Designing a minibinder against a truncated hemoglobin

The target, a group 1 truncated hemoglobin from Streptosporangiaceae: MITSPSYYDQIGGAPVVRDVVEHFYERVLGDDDLKPYFTGIDMPRLKRHMVMLLCSVLGGPETYEGRDLGEAHAGMGITSQHYDKVGEHLFAVLKAGGVGEDILRDVGLVLAKVKSSIVADPAETAD

The starting binder, 64 residues long: QSPRELERTLRREFPEFGEDFWRRMESEMRQLLAVTGNPPVASFEFLFLFILRRIRRRERRRRQ

Modelled complex:
């Protein structure tokens, strides 16, 4: 018997995590502005890996880290506009999952605080 | 816009997390870079993981 239920258990475990991951990527890959960022990525592999990581993050079973399969390649930078669209898709998925407005506002603050660490050179946003 | 810059910002803005947390986060970023081969994608996927940890923490306090 678990001494206390994890957040993972409380939300329904792996099936719920798989559903969230699937809905998030469905929204992102269906967005013509965001889809190009995922060109060349093995999406089934990414989705499986994200399910594994999210289960662990939420208090589910620990998973073995996969080996490093290679070095990161230079990719195109994400623009400020496209970053904001990713945030919108994340909000939609979290809201559908029952996350309350106070927590969604906290998510927005996190996204705003770290935006400059992720978004490419401001010169790209001038276009 | 480097993974190290993102981690540094998160450490500064959210000091309630300890070194074991950040060691795990570094491992997760390396995994995402390996799977995607794309630093911007890996960075916002990593941010997704961080956000869910914050939600988990807030929900634990609320249900106490």
């Amino acid at each position: 018997m678990i001494t206390s239920p994890s957040y993972y258990d409380q939300i329904g475990g792996a099936p719920v995590v798989r559903d969230v991951v699937e809905h998030f990527y469905e929204r992102v890959l269906g967005d013509d502005d965001l889809k190009p960022y995922f060109t060349g990525i093995d999406m089934p592999r990414l989705k499986r890996h994200m399910v594994m990581l999210l289960c662990s993050v939420l208090g589910g079973p620990e998973t073995y880290e996969g080996r490093d399969l290679g070095e990161a390649h230079a990719g195109m930078g994400i623009t400020s506009q496209h970053y904001d669209k990713v945030g919108e898709h994340l909000f939609a998925v979290l809201k559908a999952g029952g996350v309350g407005e106070d927590i969604l506002r906290d998510v927005g603050l996190v996204l705003a605080k770290v935006k400059s660490s992720i978004v490419a050179d401001p010169a790209e946003t001038a276009d | 816009q480097s993974p190290r810059e993102l981690e540094r910002t998160l450490r500064r803005e959210f000091p309630e997390f300890g070194e074991d947390f950040w060691r795990r986060m570094e491992s997760e970023m390396r995994q995402l870079l390996a799977v995607t081969g794309n630093p911007p994608v890996a960075s916002f996927e990593f941010l997704f993981l961080f956000i869910l940890r914050r939600i988990r923490r807030r929900e634990r306090r609320r249900r106490q």

The site is a broad, mostly helical surface. It offers hydrophobic residues such as Phe24, Met50, Leu54, Leu90 and Leu111, along with polar ones such as His49, Asp106 and Ser117. The binder lays three helices against it. All structures and binding changes here are computed by a model, and none is measured. Each mutant is compared with the baseline, the best design so far, and edits are always to the binder.

The first mutant combines Glu13→Gln and Gln31→Arg. Glu13, in helix 1, rests against the target's Lys113, while Gln31, in helix 2, hydrogen-bonds to the target's His49 and touches Glu65. The result is a predicted loss. The model cannot place this mutant reliably, so its contacts are unknown, though arginine may be too long to keep the bond to histidine.

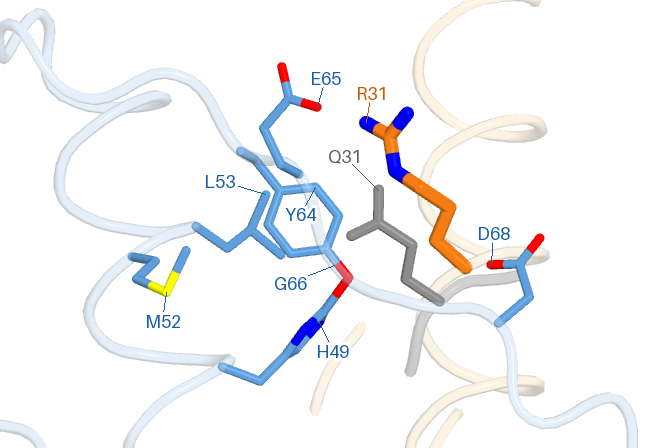
Gln31→Arg near the target's His49 and Glu65, with the old side chain gray, the new one orange and target residues blue. Each close-up shows one of several predicted models, with close polar atoms joined by dashes; the description keeps to bonds found in a majority of the models.

Next come Gln1→Pro and Leu52→Tyr. Gln1 makes a backbone hydrogen bond to the target's Ser117, and Leu52, in helix 3, touches its Leu54 and Leu58. This mutant outperforms in silico and becomes the baseline. Pro1 trades the hydrogen bond for contact along the target's Ser117 to Ala120, and Tyr52 extends its reach to Val20 and Leu94. Both rings plausibly bury more nonpolar surface, and either could supply the gain.

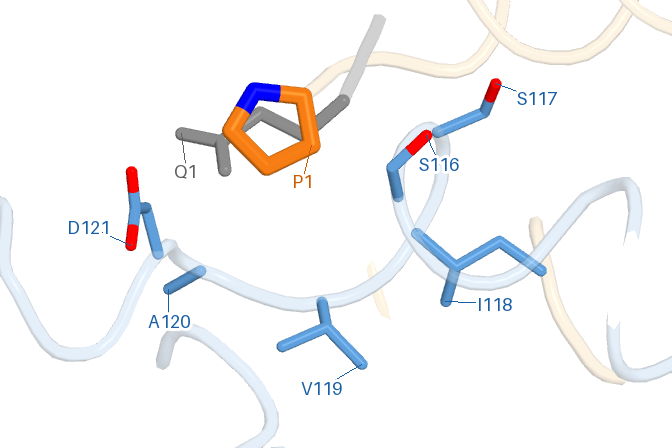
Gln1→Pro beside the target's Ser117, Ile118, Val119 and Ala120.

Glu45→Ile and Phe48→Tyr both alter helix 3. Glu45 hydrogen-bonds to the target's Tyr25 and touches Met50, and Phe48 sits among its Phe24, Met50, Leu54 and Leu90. The predicted loss is large, with no dependable placement. Isoleucine cannot make the side-chain hydrogen bond, and tyrosine would push a hydroxyl into an oily pocket, so both are suspect.

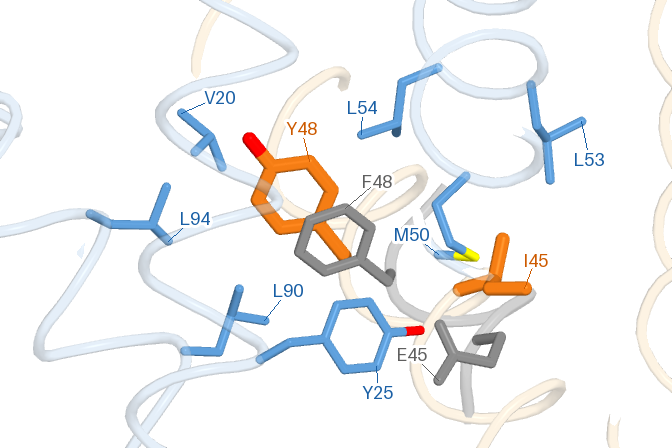
Phe48→Tyr and Glu45→Ile with the target's Tyr25, Met50, Leu54 and Leu90.

Thr9→Val comes with Arg56→Tyr. Thr9 touches the target's Val114 and hydrogen-bonds to Ser117. Arg56 lies against the target's Tyr7 and Leu58 and bonds to the backbone of Val57. The pair underperforms in silico. The new side chains keep the packing, and Tyr56 also meets the target's Gly59, but both hydrogen bonds disappear, which is the likely cost.

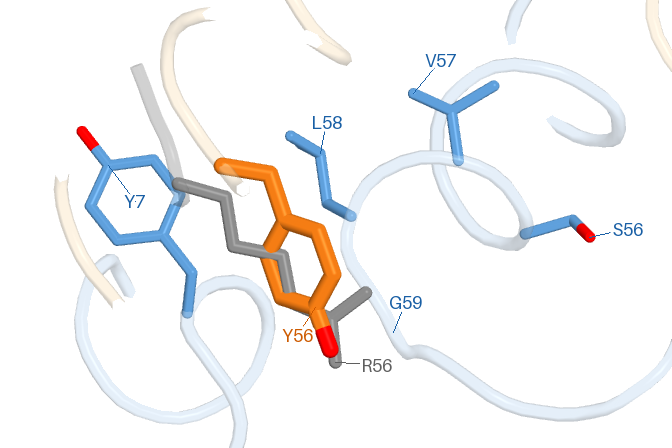
Arg56→Tyr near the target's Tyr7, Val57, Leu58 and Gly59.

Glu13→Gln returns, now with Glu28→Tyr. In this baseline Glu13 forms a salt bridge with the target's Lys113, and Glu28, in helix 2, only grazes its Leu53 and Val57. A large predicted gain makes this the new baseline. Tyr28 covers the target's Leu53, Val57 and Thr63 and hydrogen-bonds to Ser56, while Gln13 all but lets go of Lys113. The tyrosine is the likelier source, since a ring suits a hydrophobic patch better than a carboxylate does, but it is not tested alone.

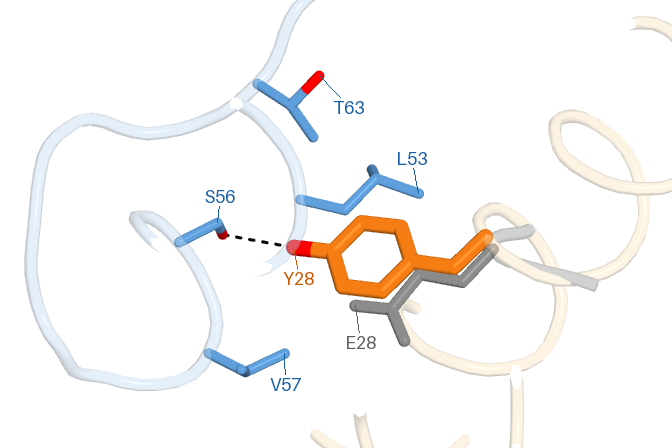
Glu28→Tyr with the target's Leu53, Ser56, Val57 and Thr63.

Thr9→Ser and Arg54→Lys each stay within a chemical family. Thr9 bonds to the target's Ser117, and Arg54, in helix 3, makes a salt bridge with its Asp106. The mutant underperforms by a wide margin in silico. Ser9 retains its bond, but Lys54 leaves Asp106 and merely brushes the target's Val110. The binder's Pro1 also loses much of its contact. Keeping the charge does not keep the salt bridge, perhaps because lysine lacks arginine's reach and forked tip.

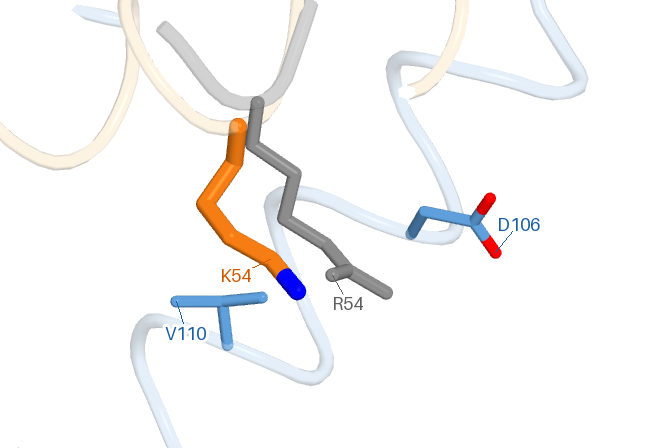
Arg54→Lys near the target's Asp106 and Val110.

In Met29→Arg with Pro40→Ala, the methionine has no lasting contact with the target, and the proline, near the start of helix 3, touches the target's Gly75. There is a predicted gain, and both edits join the baseline. Ala40 now meets the target's Ile78 and the binder's Ser43 reaches the target's Ile118, although a few contacts elsewhere fade. Arg29 remains off the interface. Removing the proline may let the helix settle differently, but the contacts give no clear explanation.

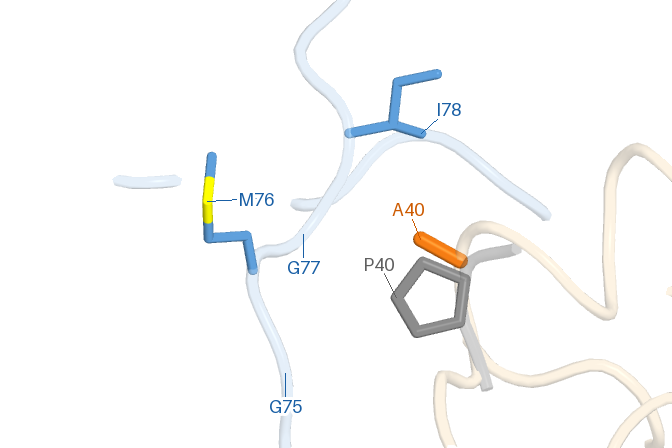
Pro40→Ala beside the target's Gly75 and Ile78.

Phe14→Thr and Phe48→Ile replace two aromatic rings. Phe14, in a loop, leans on the target's Val110, and Phe48 now contacts its Phe24, Met50 and Leu90. This brings a large predicted loss. Thr14 drifts off the target, and Ile48 holds on only to Phe24. The smaller side chains probably leave gaps. Together with the tyrosine tried earlier, this suggests that position 48 needs both bulk and a nonpolar tip.

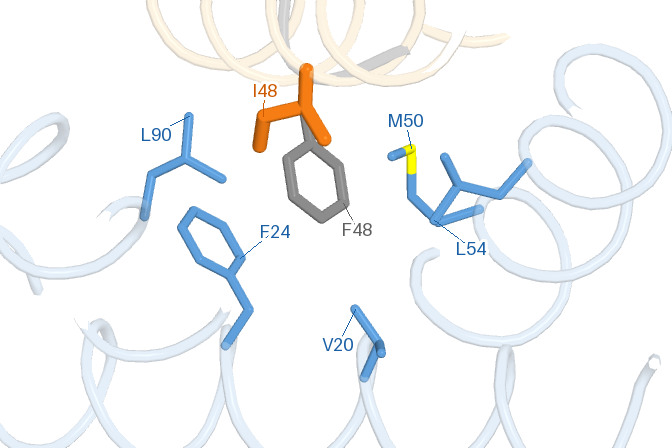
Phe48→Ile among the target's Phe24, Met50 and Leu90.

Ser2→Tyr is paired with Tyr28→Phe. Ser2 is only in light contact with the target's Ser117, whereas Tyr28 lies over its Leu53 and Val57 and bonds to Ser56. In silico the mutant falls far short, and its position on the target is uncertain. Phenylalanine lacks the hydroxyl for that bond, but the bulky newcomer at position 2 could equally be responsible.

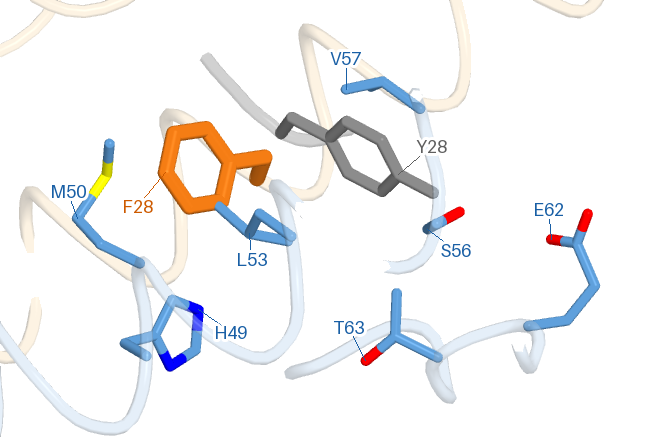
Tyr28→Phe, laid onto the earlier design's pose, near the target's Leu53, Ser56 and Val57.

Tyr28→Trp changes the same residue, this time with Ala34→Gly, where the alanine in helix 2 touches the target's Asp68. The predicted loss is again large. Trp28 still covers the target's Leu53 and Val57 but gives up Ser56, and Gly34 just skims its Gly70. Both replacements for Tyr28 lack its hydroxyl, which hints that it matters, though glycine may also loosen the helix.

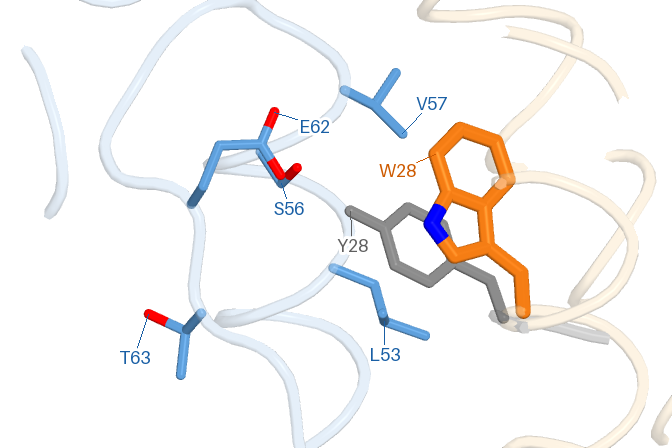
Tyr28→Trp with the target's Leu53, Ser56 and Val57.

Consider Leu33→Gln with Leu47→Lys. Leu33 contacts the target's Ala72, and Leu47, in helix 3, nestles among its Tyr83, Leu111, Val114 and Ile118. The mutant underperforms badly in silico, and no trustworthy complex emerges. Burying a lysine among largely nonpolar side chains strips water from its charge without offering a partner, which makes it the stronger suspect.

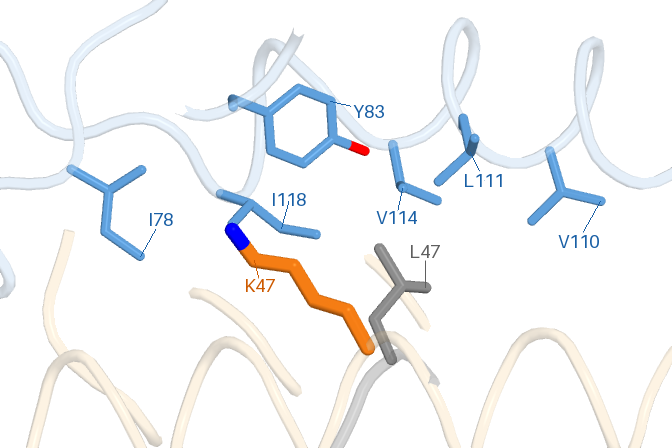
Leu47→Lys among the target's Tyr83, Leu111, Val114 and Ile118.

Gln13→Glu restores a starting residue, alongside Leu32→Asp. Gln13 currently touches the target's Lys113, and Leu32, in helix 2, its Leu53. The outcome is a predicted loss. Glu13 does not recover the salt bridge. Asp32 gives up Leu53 and makes a hydrogen bond to the target's His49 that involves backbone, while the binder's Gln31 loses its own bond there. A short acid is probably poor cover for the target's leucine.

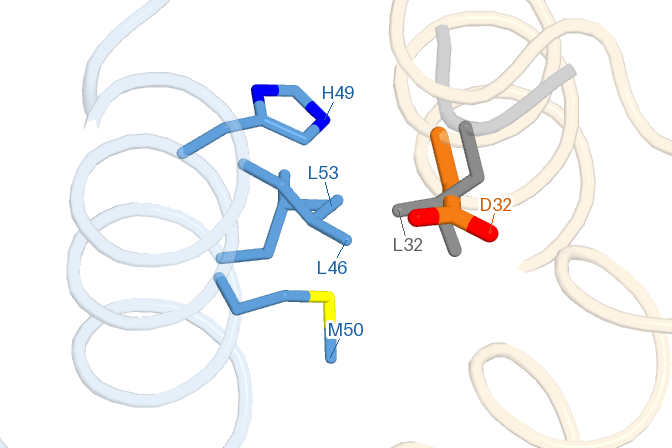
Leu32→Asp near the target's His49 and Leu53.

Thr36→Val and Glu45→Leu both swap polar for nonpolar. Thr36, at the end of helix 2, touches the target's Ile41 and Leu46, and Glu45 bonds to its Tyr25. The model predicts a large loss and cannot settle on an arrangement. Both mutants with a hydrophobic residue at position 45 fare poorly, consistent with Tyr25 needing a polar partner, though each carries a second edit.

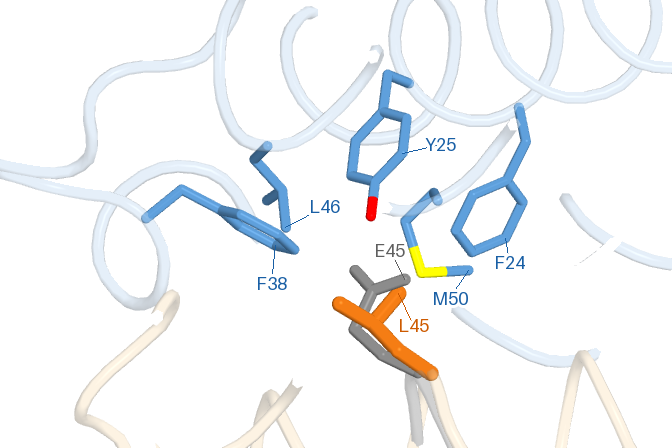
Glu45→Leu near the target's Tyr25 and Met50.

With Arg30→Lys and Ile51→Glu, the arginine scarcely reaches the target's Asp68, while the isoleucine, in helix 3, is surrounded by its Leu90, Val107 and Leu111. This pair underperforms heavily in silico and yields no reliable structure for the complex. A carboxylate in that hydrocarbon pocket is a likelier cause than the mild change at the edge.

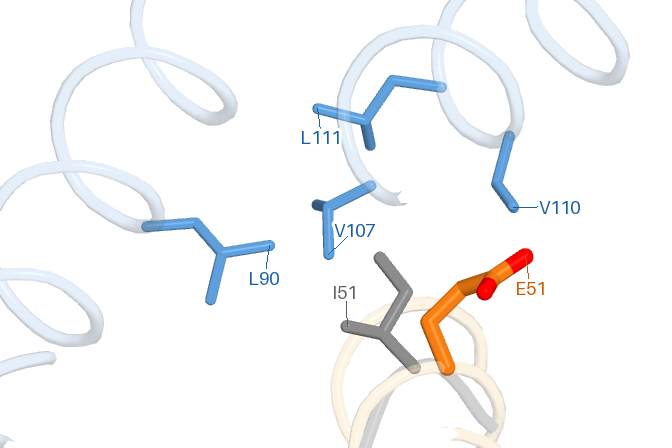
Ile51→Glu, laid onto the earlier design's pose, among the target's Leu90, Val107 and Leu111.

Leu49→Met accompanies Arg63→Asn. Leu49, in helix 3, fits against the target's Met50, Leu53 and Leu54, and Arg63 makes only glancing contact with its Gln10. A large predicted loss follows. Met49 keeps Met50 and Leu53 but misses Leu54, and Asn63 stays marginal. Branched leucine may fill this space better than flexible methionine, but so small a change in contacts hardly explains the size of the loss.

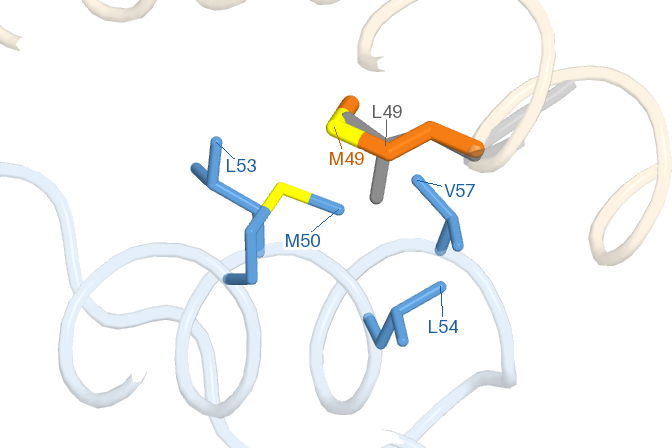
Leu49→Met with the target's Met50, Leu53 and Leu54.

Ser2→Gly is combined with Arg56→His. Ser2 grazes the target's Ser117, and Arg56 packs with its Tyr7 and Leu58 while bonding to the Val57 backbone. The mutant underperforms in silico. Gly2 gains a backbone hydrogen bond to Ser117, and His56 adds contact with the target's Ser6 but loses the bond to Val57. Tyrosine lost it too, so arginine's long hydrogen-bonding arm seems useful here.

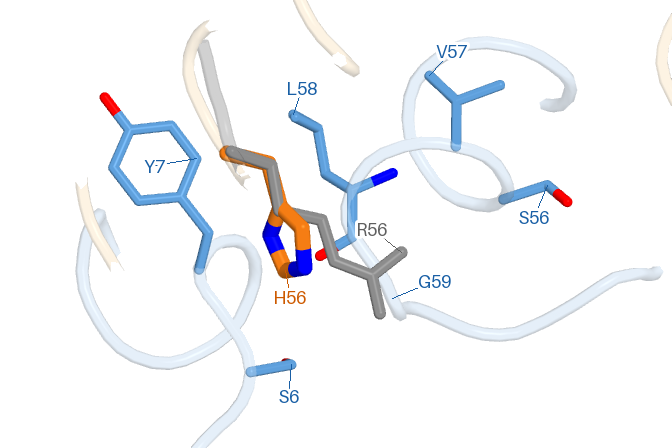
Arg56→His near the target's Ser6, Tyr7, Val57 and Leu58.

Thr36→Phe and Ile55→Tyr introduce two rings. Thr36 adjoins the target's Ile41 and Leu46, and Ile55, in helix 3, sits between its Tyr7, Leu94, Ile103 and Val107. The predicted loss is large and the binding geometry unresolved. Crowding is a plausible cause at either site. It would not explain the earlier valine at position 36, so threonine's hydroxyl may matter as well.

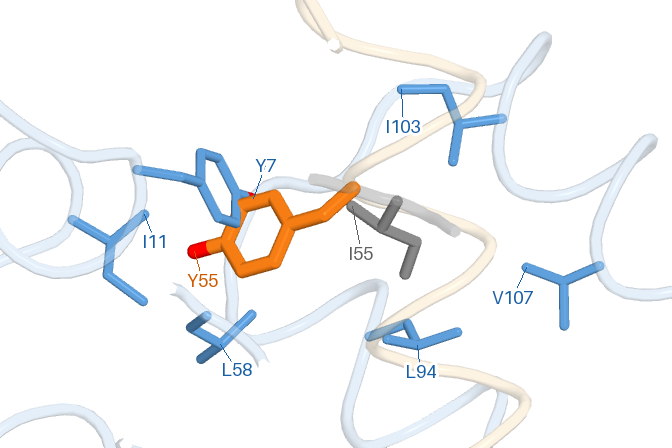
Ile55→Tyr, laid onto the earlier design's pose, among the target's Tyr7, Leu94, Ile103 and Val107.

Val41→Pro and Arg53→Gln both fall in helix 3. Val41 touches the target's Tyr37, Phe38 and Ile41, and Arg53 its Val57. The mutant sits far below the baseline in silico. Both new residues keep the same neighbors, so the local contacts do not account for this. The binder's Leu6 does lose the target's Val114 and Ser117, perhaps because proline shifts how the helices sit.

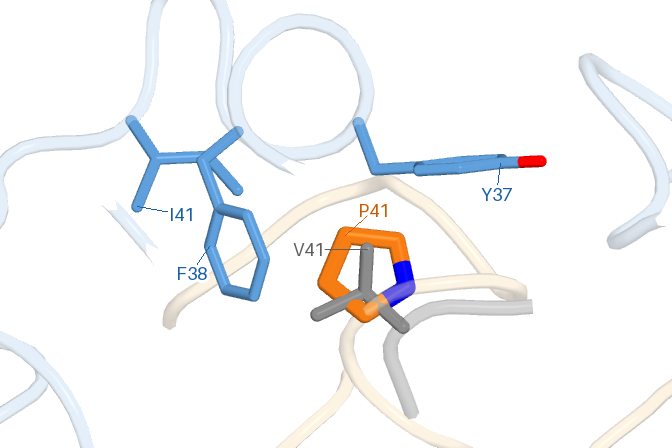
Val41→Pro with the target's Tyr37, Phe38 and Ile41.

The best design overall carries Gln1→Pro, Glu13→Gln, Glu28→Tyr, Met29→Arg, Pro40→Ala and Leu52→Tyr. It shows a large predicted gain over the start, and its interface is modelled with confidence.

Its sequence: PSPRELERTLRRQFPEFGEDFWRRMESYRRQLLAVTGNPAVASFEFLFLFIYRRIRRRERRRRQ

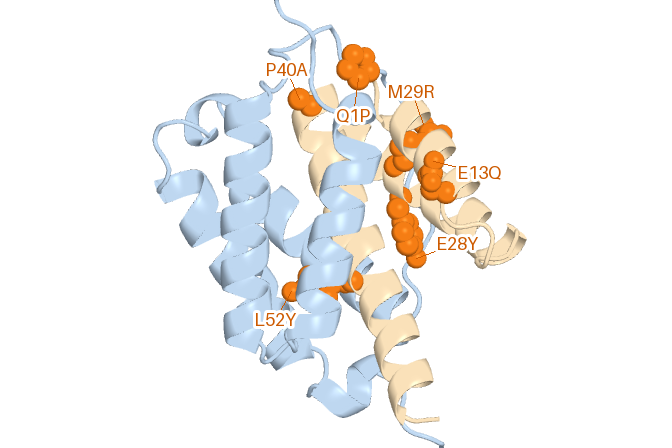
The final complex, with the target pale blue, the binder pale orange and side chains that differ from the start as orange spheres.

Because the edits come in pairs, preferences at single positions are inferences. The predictions favor a closely fitted hydrophobic face on the binder's helix 3: aliphatic side chains at 47, 49, 51 and 55, phenylalanine at 48, and tyrosine at 52 reaching the target's Val20 and Leu94. Beside it, they favor Tyr28 and Leu32 over the target's Leu53, and Pro1 along its Ser117 to Ala120.

They also favor keeping specific polar links: the binder's Tyr28 to the target's Ser56, Glu45 to Tyr25, Arg54 to Asp106, and Arg56 to the Val57 backbone. The changes to avoid, on these predictions, are charges in the hydrophobic pockets, a smaller or hydroxyl-tipped residue at 48, a bulky ring at 55, and substitutions that preserve packing but sacrifice one of those links.